A tryptophan on a loop, beside strands carrying arginine, glutamate and leucine, marks this site on an SSI family serine proteinase inhibitor from Planosporangium. The binder is an antibody Fv, numbered sequentially along each chain. All structures and outcomes here are computed, and none has been confirmed by experiment.

Target: MTAPSAATLSAARTTLLLTAARGEDGDRVDRTAVLTCAPAGGTHPAASQACGELSSVAGEVAALSEGSGSCILMYDPVTVTLRGWWQGEEKYFRATYSNSCVLHRQTHAVFDF

Starting design: VH: QVQLQESGPGLVAPSQSLSITCTVSGFSLTSYSVNWVRQPPGKGLEWLGMIQKSGSISYNSALKSRLSISKDNSKSQVFLKMNSLHTDDTARYYCARNDMDAIDYWGQGTTLTVSS VL: DIVLTQSPASLSASVGETVTITCRASGNVAGLVAWYQQKQGKSPQLLVYYANVLEDGVPSRFSGSGSGTQYSLKINSLQPDDFGSYYCQHSLKGLGTFGGGTKLEIK

Structure prediction before any mutation:
């Protein structure tokens, strides 16, 4: 049976798989979280905050404002991905940050799991 | 009203080739990827391959030398071809829509019997 | 190639019991795991994706969990309608490999 109003219901939902991997290649994933929004949930430990931060930029992680604070200039890279649905639209994001401090400053709670 | 329907030859002799057509409705092949999956009688599911919305294809590595997947977006059709058939290829063959890294809609499947 | 090993291959349980089916991957699949139910004579149906997200319409007595190489499907308070076969699948790198399946028979 097809979903006769799936666009109405699914357009409001957000379900994302988030990953973090040590290194530049993204092959050694060592942290994952599921994030749902409206309502906030999943396995993400700060789901409400992460949903709010993503909502402020319409789900575009690259548009998040850099946070305050200093990071030591140490190259210990971390590669993150975000994939799934943002309010019914397919999203994919991948980026490598020079270290975990820079990751946190750039992405706040979104990849803090 | 998402639907996928497989159409194939039913019975084929060994060493011949299989061609199955999957006709889809209720969605566009430019928006969703499609898997091919088979199930021998009384056995489990075996993934054969996927053609992505972009047209990129991945195959089950054990069968890759015998498989070809293609599609025609304008006709809403996905095609599976398998060469050099064996009796072990007897199975129910499914096409199935991929969404968000999982299969959300399955066809009813079509049975292929490989017999002399 | 990553191989998925499901256990047990079959099990019987009574209505009202809780069962757990496991799926072990030979390498890290990063939470890209789905679970399917197949009733006799029917096409499979999606239960869980991203290891722990229930598909719409799936009863909350189903739950998925796991990370890395170890994943599980748990069915609380078994109902007669839960009879059938269950499969895990990983979707890492555009693949779609299935586990060997688990046949669940209700006593």

Each round is compared with the baseline, the best design so far. Binder residues are labeled heavy-chain or light-chain, and all others belong to the target.

## Round 1: Light-chain 49

Light-chain Tyr49Gln is computed to be strongly unfavorable. This framework tyrosine rests against the target's Thr15, whereas glutamine yields no reliable pose. A flexible amide may be a poor substitute for the broad ring.

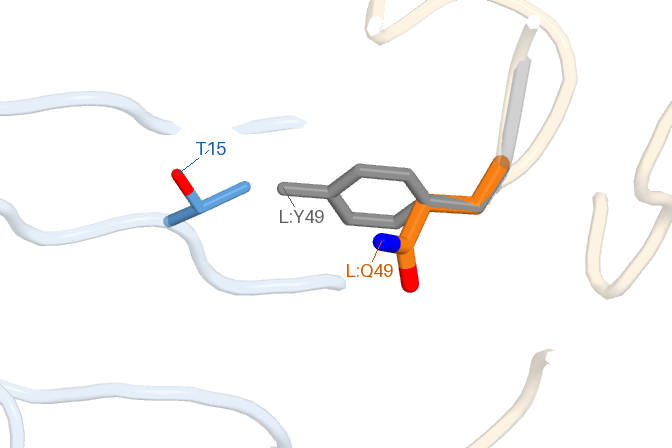
Light-chain Tyr49Gln, overlaid on the earlier pose near Thr15, with the old side chain gray, the new one orange and target residues blue. Only one of the repeated predictions is pictured each time, with dashes for its possible hydrogen bonds; only those that persist from model to model count as bonds in the text.

## Round 2: Heavy-chain 101

Heavy-chain Asp101Asn scores far below the baseline. The CDR-H3 aspartate forms a salt bridge with Arg83, and the variant cannot be placed with confidence. Asparagine keeps the shape but loses the charge, suggesting that charge is what matters.

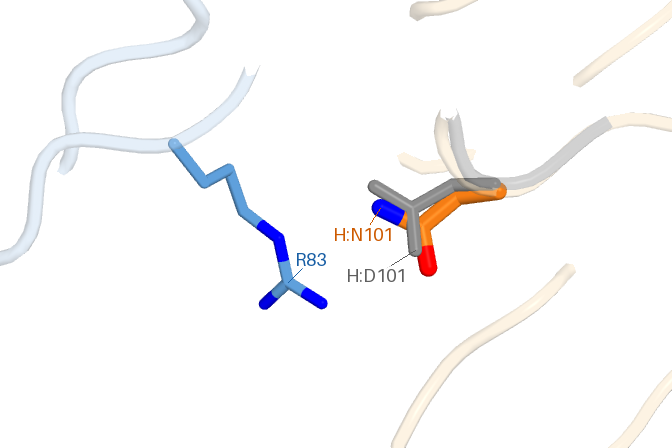
Heavy-chain Asp101Asn, overlaid on the earlier pose near Arg83.

## Round 3: Four positions

Together, heavy-chain Lys53Gly, Asp99Ile and Met100Arg and light-chain Leu32Val are computed to be very unfavorable. In the baseline, heavy-chain Lys53 (CDR-H2) pairs with Glu90, heavy-chain Asp99 and Met100 (CDR-H3) lie against Trp85, and light-chain Leu32 (CDR-L1) meets Leu17 and Arg83. No dependable pose emerges, and no single swap can be blamed.

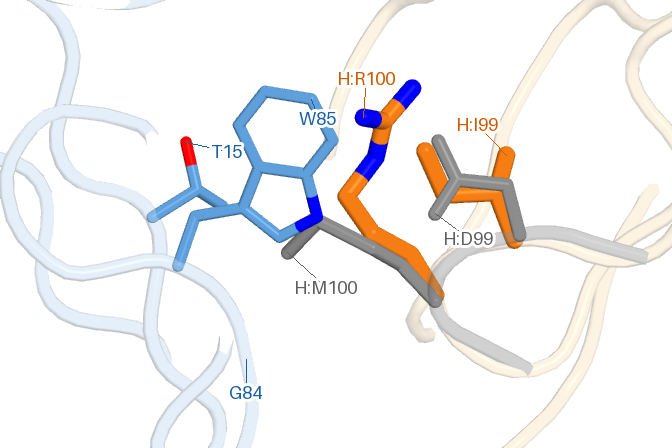
Heavy-chain Met100Arg and Asp99Ile, overlaid on the earlier pose near Thr15, Gly84 and Trp85.

## Round 4: Heavy-chain 99

Heavy-chain Asp99Trp scores above the baseline and is carried forward. The indole keeps the contact with Trp85 and also reaches Arg13, plausibly because its broad face suits both aromatic and guanidinium groups. Elsewhere, heavy-chain Tyr32 settles against Trp85 and light-chain Asp56 gains a salt bridge to Arg13.

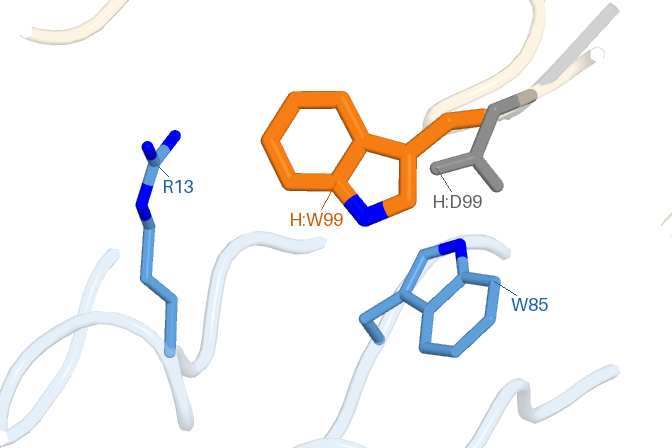
Heavy-chain Asp99Trp with Arg13 and Trp85.

## Round 5: Heavy-chain 101

Heavy-chain Asp101Tyr is computed to be highly unfavorable. The salt bridge to Arg83 gives way to an uncertain pose. Neither a small amide nor a large ring seems able to replace the carboxylate.

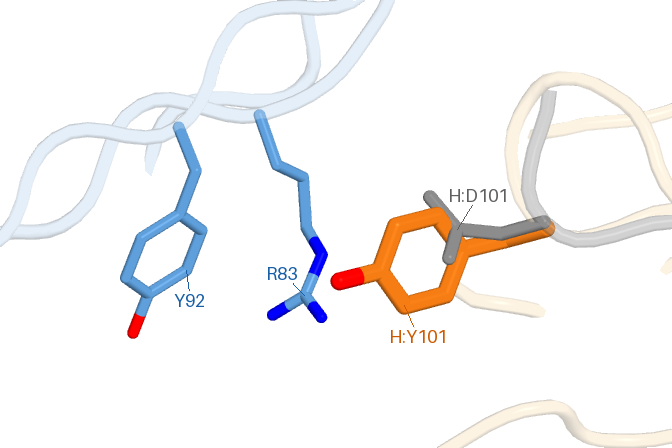
Heavy-chain Asp101Tyr, overlaid on the earlier pose near Arg83 and Tyr92.

## Round 6: Heavy-chain 53

With heavy-chain Lys53Arg, the design scores far below the baseline. Arginine preserves the charge that pairs with Glu90, yet no trustworthy pose results. Its larger, planar tip may not fit where lysine's compact amine does.

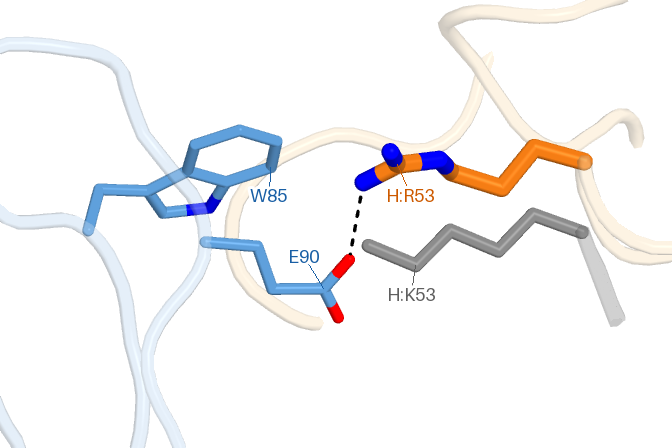
Heavy-chain Lys53Arg with Trp85 and Glu90.

## Round 7: Four positions

Heavy-chain Asp101Gly with light-chain Gly31Tyr, Leu32Phe and Lys93Ala is computed to be strongly unfavorable. The binder adopts a different pose, without the salt bridges from heavy-chain Asp101 to Arg83 and from light-chain Lys93 (CDR-L3) to Asp27. In CDR-L1, light-chain Tyr31 meets Ala3 and Pro4, while light-chain Phe32 lies across Thr15, Leu16, Gly84 and Trp85. The new packing apparently cannot repay the lost charge pairs.

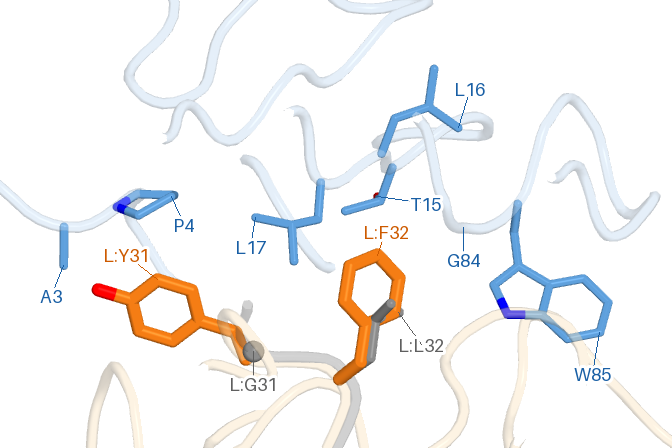
Light-chain Leu32Phe and Gly31Tyr, with the old binder overlaid on the new pose, near Ala3, Pro4, Thr15, Leu17 and Trp85.

## Round 8: Light-chain 52

Light-chain Asn52Leu is computed to be favorable and joins the baseline. The CDR-L2 asparagine only grazes Val34 and Thr43, while leucine nestles against both. A nonpolar side chain likely suits their methyl groups better than an amide does.

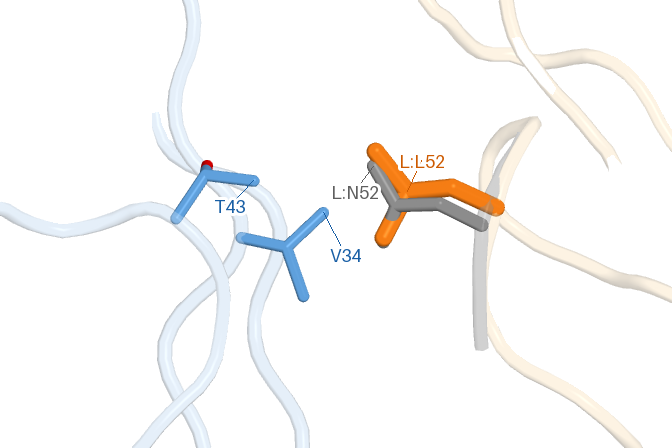
Light-chain Asn52Leu with Val34 and Thr43.

## Round 9: Four positions

The combination of heavy-chain Ser31Asp and Lys53Ile with light-chain Leu32Ile and Tyr49Phe scores well below the baseline, by a large margin. Heavy-chain Ile53 merely brushes Glu90, and heavy-chain Asp31 (CDR-H1) loses the serine's faint contact with Trp85. Light-chain Ile32 retains Leu17 and Arg83, while light-chain Phe49 meets Arg13 instead of Thr15. The lost salt bridge to Glu90 is a plausible cause, though it is not isolated.

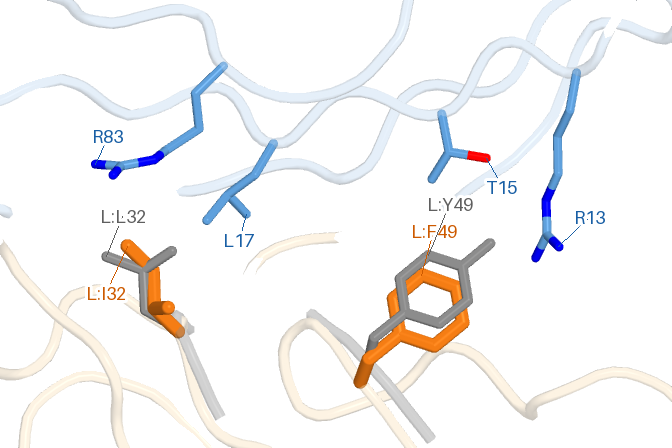
Light-chain Leu32Ile and Tyr49Phe with Arg13, Thr15, Leu17 and Arg83.

## Round 10: Four positions

Heavy-chain Ser54Asp, Trp99Asp and Ala102Phe with light-chain Gly31Met score above the baseline, and all are kept. The restored heavy-chain Asp99 now forms a salt bridge with Arg13 and a hydrogen bond with Trp85, despite sitting near the like-charged Glu90. Light-chain Met31 reaches Thr32, where glycine only skimmed Leu17. Heavy-chain Asp54 (CDR-H2) and Phe102 (CDR-H3) make no consistent target contact.

Around them, heavy-chain Met100 trades Thr15 for Arg83 and Glu90, and light-chain Tyr49 takes up Trp85 as heavy-chain Tyr32 leaves it. Credit belongs to the set as a whole.

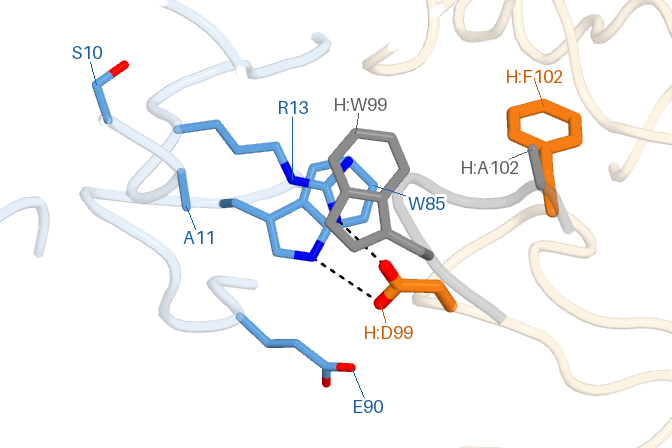
Heavy-chain Trp99Asp and Ala102Phe with Ser10, Ala11, Arg13, Trp85 and Glu90.

## Round 11: Light-chain 50

Light-chain Tyr50Arg is computed to be very unfavorable. The CDR-L2 tyrosine covers Leu17, Gly84 and Trp85, but arginine leaves the pose unresolved. A positive charge probably sits poorly on this largely nonpolar patch near Arg83.

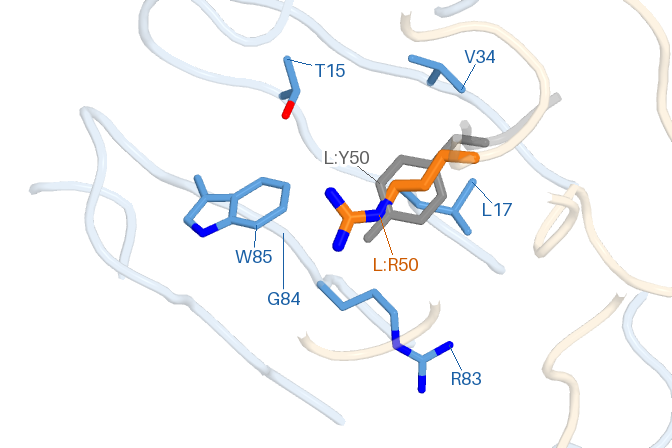
Light-chain Tyr50Arg with Leu17, Arg83, Gly84 and Trp85.

## Round 12: Four positions

Heavy-chain Asp99Leu and Met100Tyr, joined by light-chain Met31Tyr and Tyr49Ser, score far below the baseline. The pose shifts, and both new tyrosines find packing partners. However, heavy-chain Leu99 lacks the aspartate's polar bonds, and light-chain Ser49 gives up the tyrosine's hydrogen bond to Arg13 and its contact with Trp85. Light-chain Glu55 picks up Arg13, but the light chain's hold on Asp27 and Val29 is lost. These losses seem to outweigh the gains.

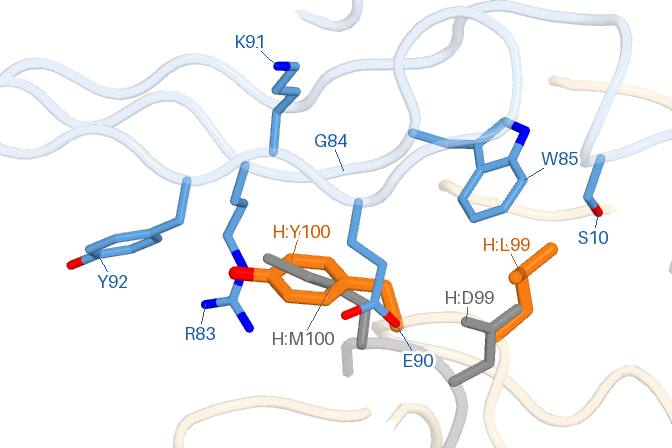
Heavy-chain Met100Tyr and Asp99Leu with Arg83, Gly84, Trp85 and Glu90.

## Round 13: Light-chain 28

Light-chain Asn28Ile is computed to be roughly neutral, so the baseline stands. The CDR-L1 asparagine hydrogen-bonds to the backbone of Val29, a residue isoleucine hardly reaches. That bond appears to contribute little.

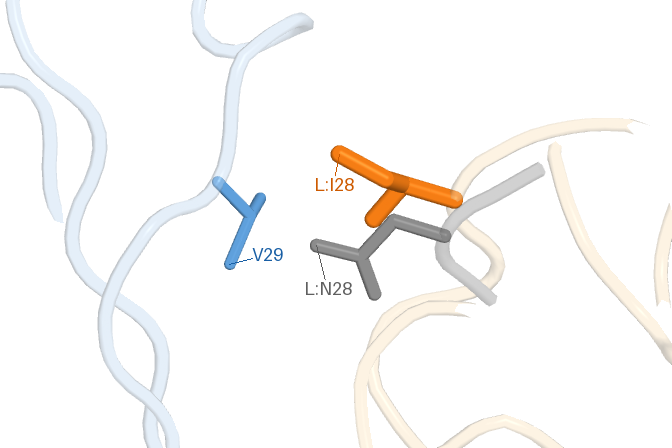
Light-chain Asn28Ile with Val29.

## Round 14: Light-chain 50

Light-chain Tyr50Trp scores below the baseline. The larger ring keeps the tyrosine's partners and adds Thr15, Leu16 and Arg83. Meanwhile, heavy-chain Met100 loses Arg83 and light-chain Lys93 loses its salt bridge to Asp27, suggesting that the extra bulk unsettles the wider fit.

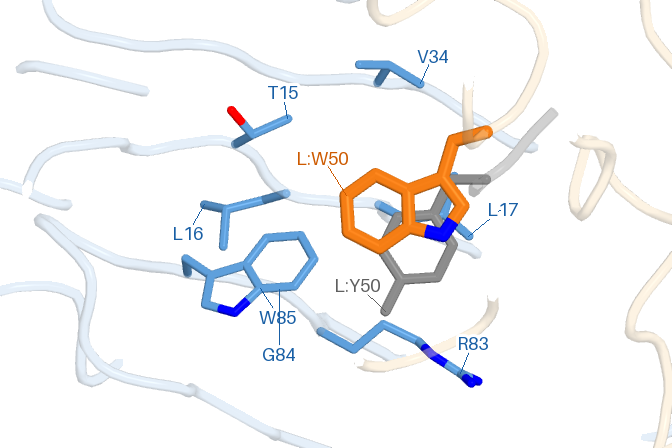
Light-chain Tyr50Trp with Thr15, Leu16, Leu17, Arg83, Gly84 and Trp85.

## Round 15: Heavy-chain 31

Heavy-chain Ser31Arg scores about level with the baseline and is not retained. The serine only skirts Glu90, and arginine finds no lasting partner, so this position seems peripheral.

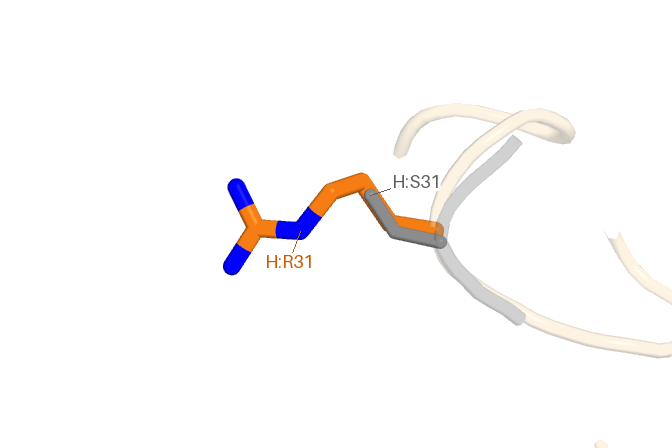
Heavy-chain Ser31Arg, with no target residue close enough to draw.

## What the target wants

The best design comes from round 10 and scores far above the start, with a confidently predicted interface. It carries heavy-chain Ser54Asp and Ala102Phe and light-chain Gly31Met and Asn52Leu.

Final design: VH: QVQLQESGPGLVAPSQSLSITCTVSGFSLTSYSVNWVRQPPGKGLEWLGMIQKDGSISYNSALKSRLSISKDNSKSQVFLKMNSLHTDDTARYYCARNDMDFIDYWGQGTTLTVSS VL: DIVLTQSPASLSASVGETVTITCRASGNVAMLVAWYQQKQGKSPQLLVYYALVLEDGVPSRFSGSGSGTQYSLKINSLQPDDFGSYYCQHSLKGLGTFGGGTKLEIK

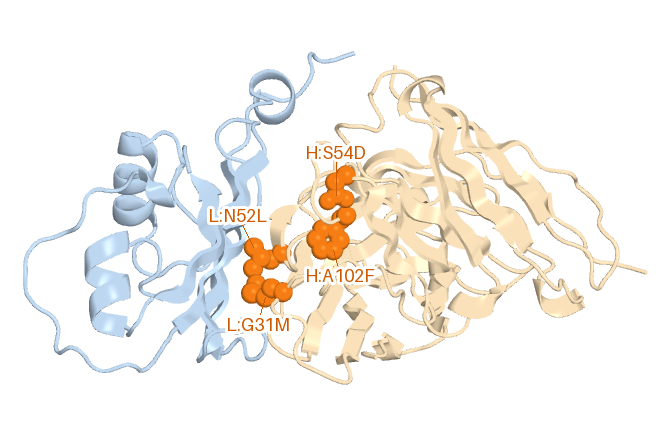
The final complex, with the target pale blue, the binder pale orange and side chains that differ from the start as orange spheres.

The predictions favor specific charge partners: heavy-chain Asp101 for Arg83 and heavy-chain Lys53 for Glu90. Light-chain Lys93 also pairs with Asp27, though it is never varied alone. Heavy-chain position 99 can engage Arg13 and Trp85 through tryptophan or aspartate, depending on its surroundings.

For packing, they favor tyrosines at light-chain 49 and 50 around Trp85, and leucine at light-chain 52 against Val34. Heavy-chain Met100 and light-chain Met31 and Leu32 fill out the surface, with their individual contributions untested. Light-chain 28 and heavy-chain 31 appear tolerant.

The changes to avoid, on these predictions, are neutralizing heavy-chain Asp101, replacing heavy-chain Lys53 even with arginine, removing the ring at light-chain 49, and adding positive charge or bulk at light-chain 50.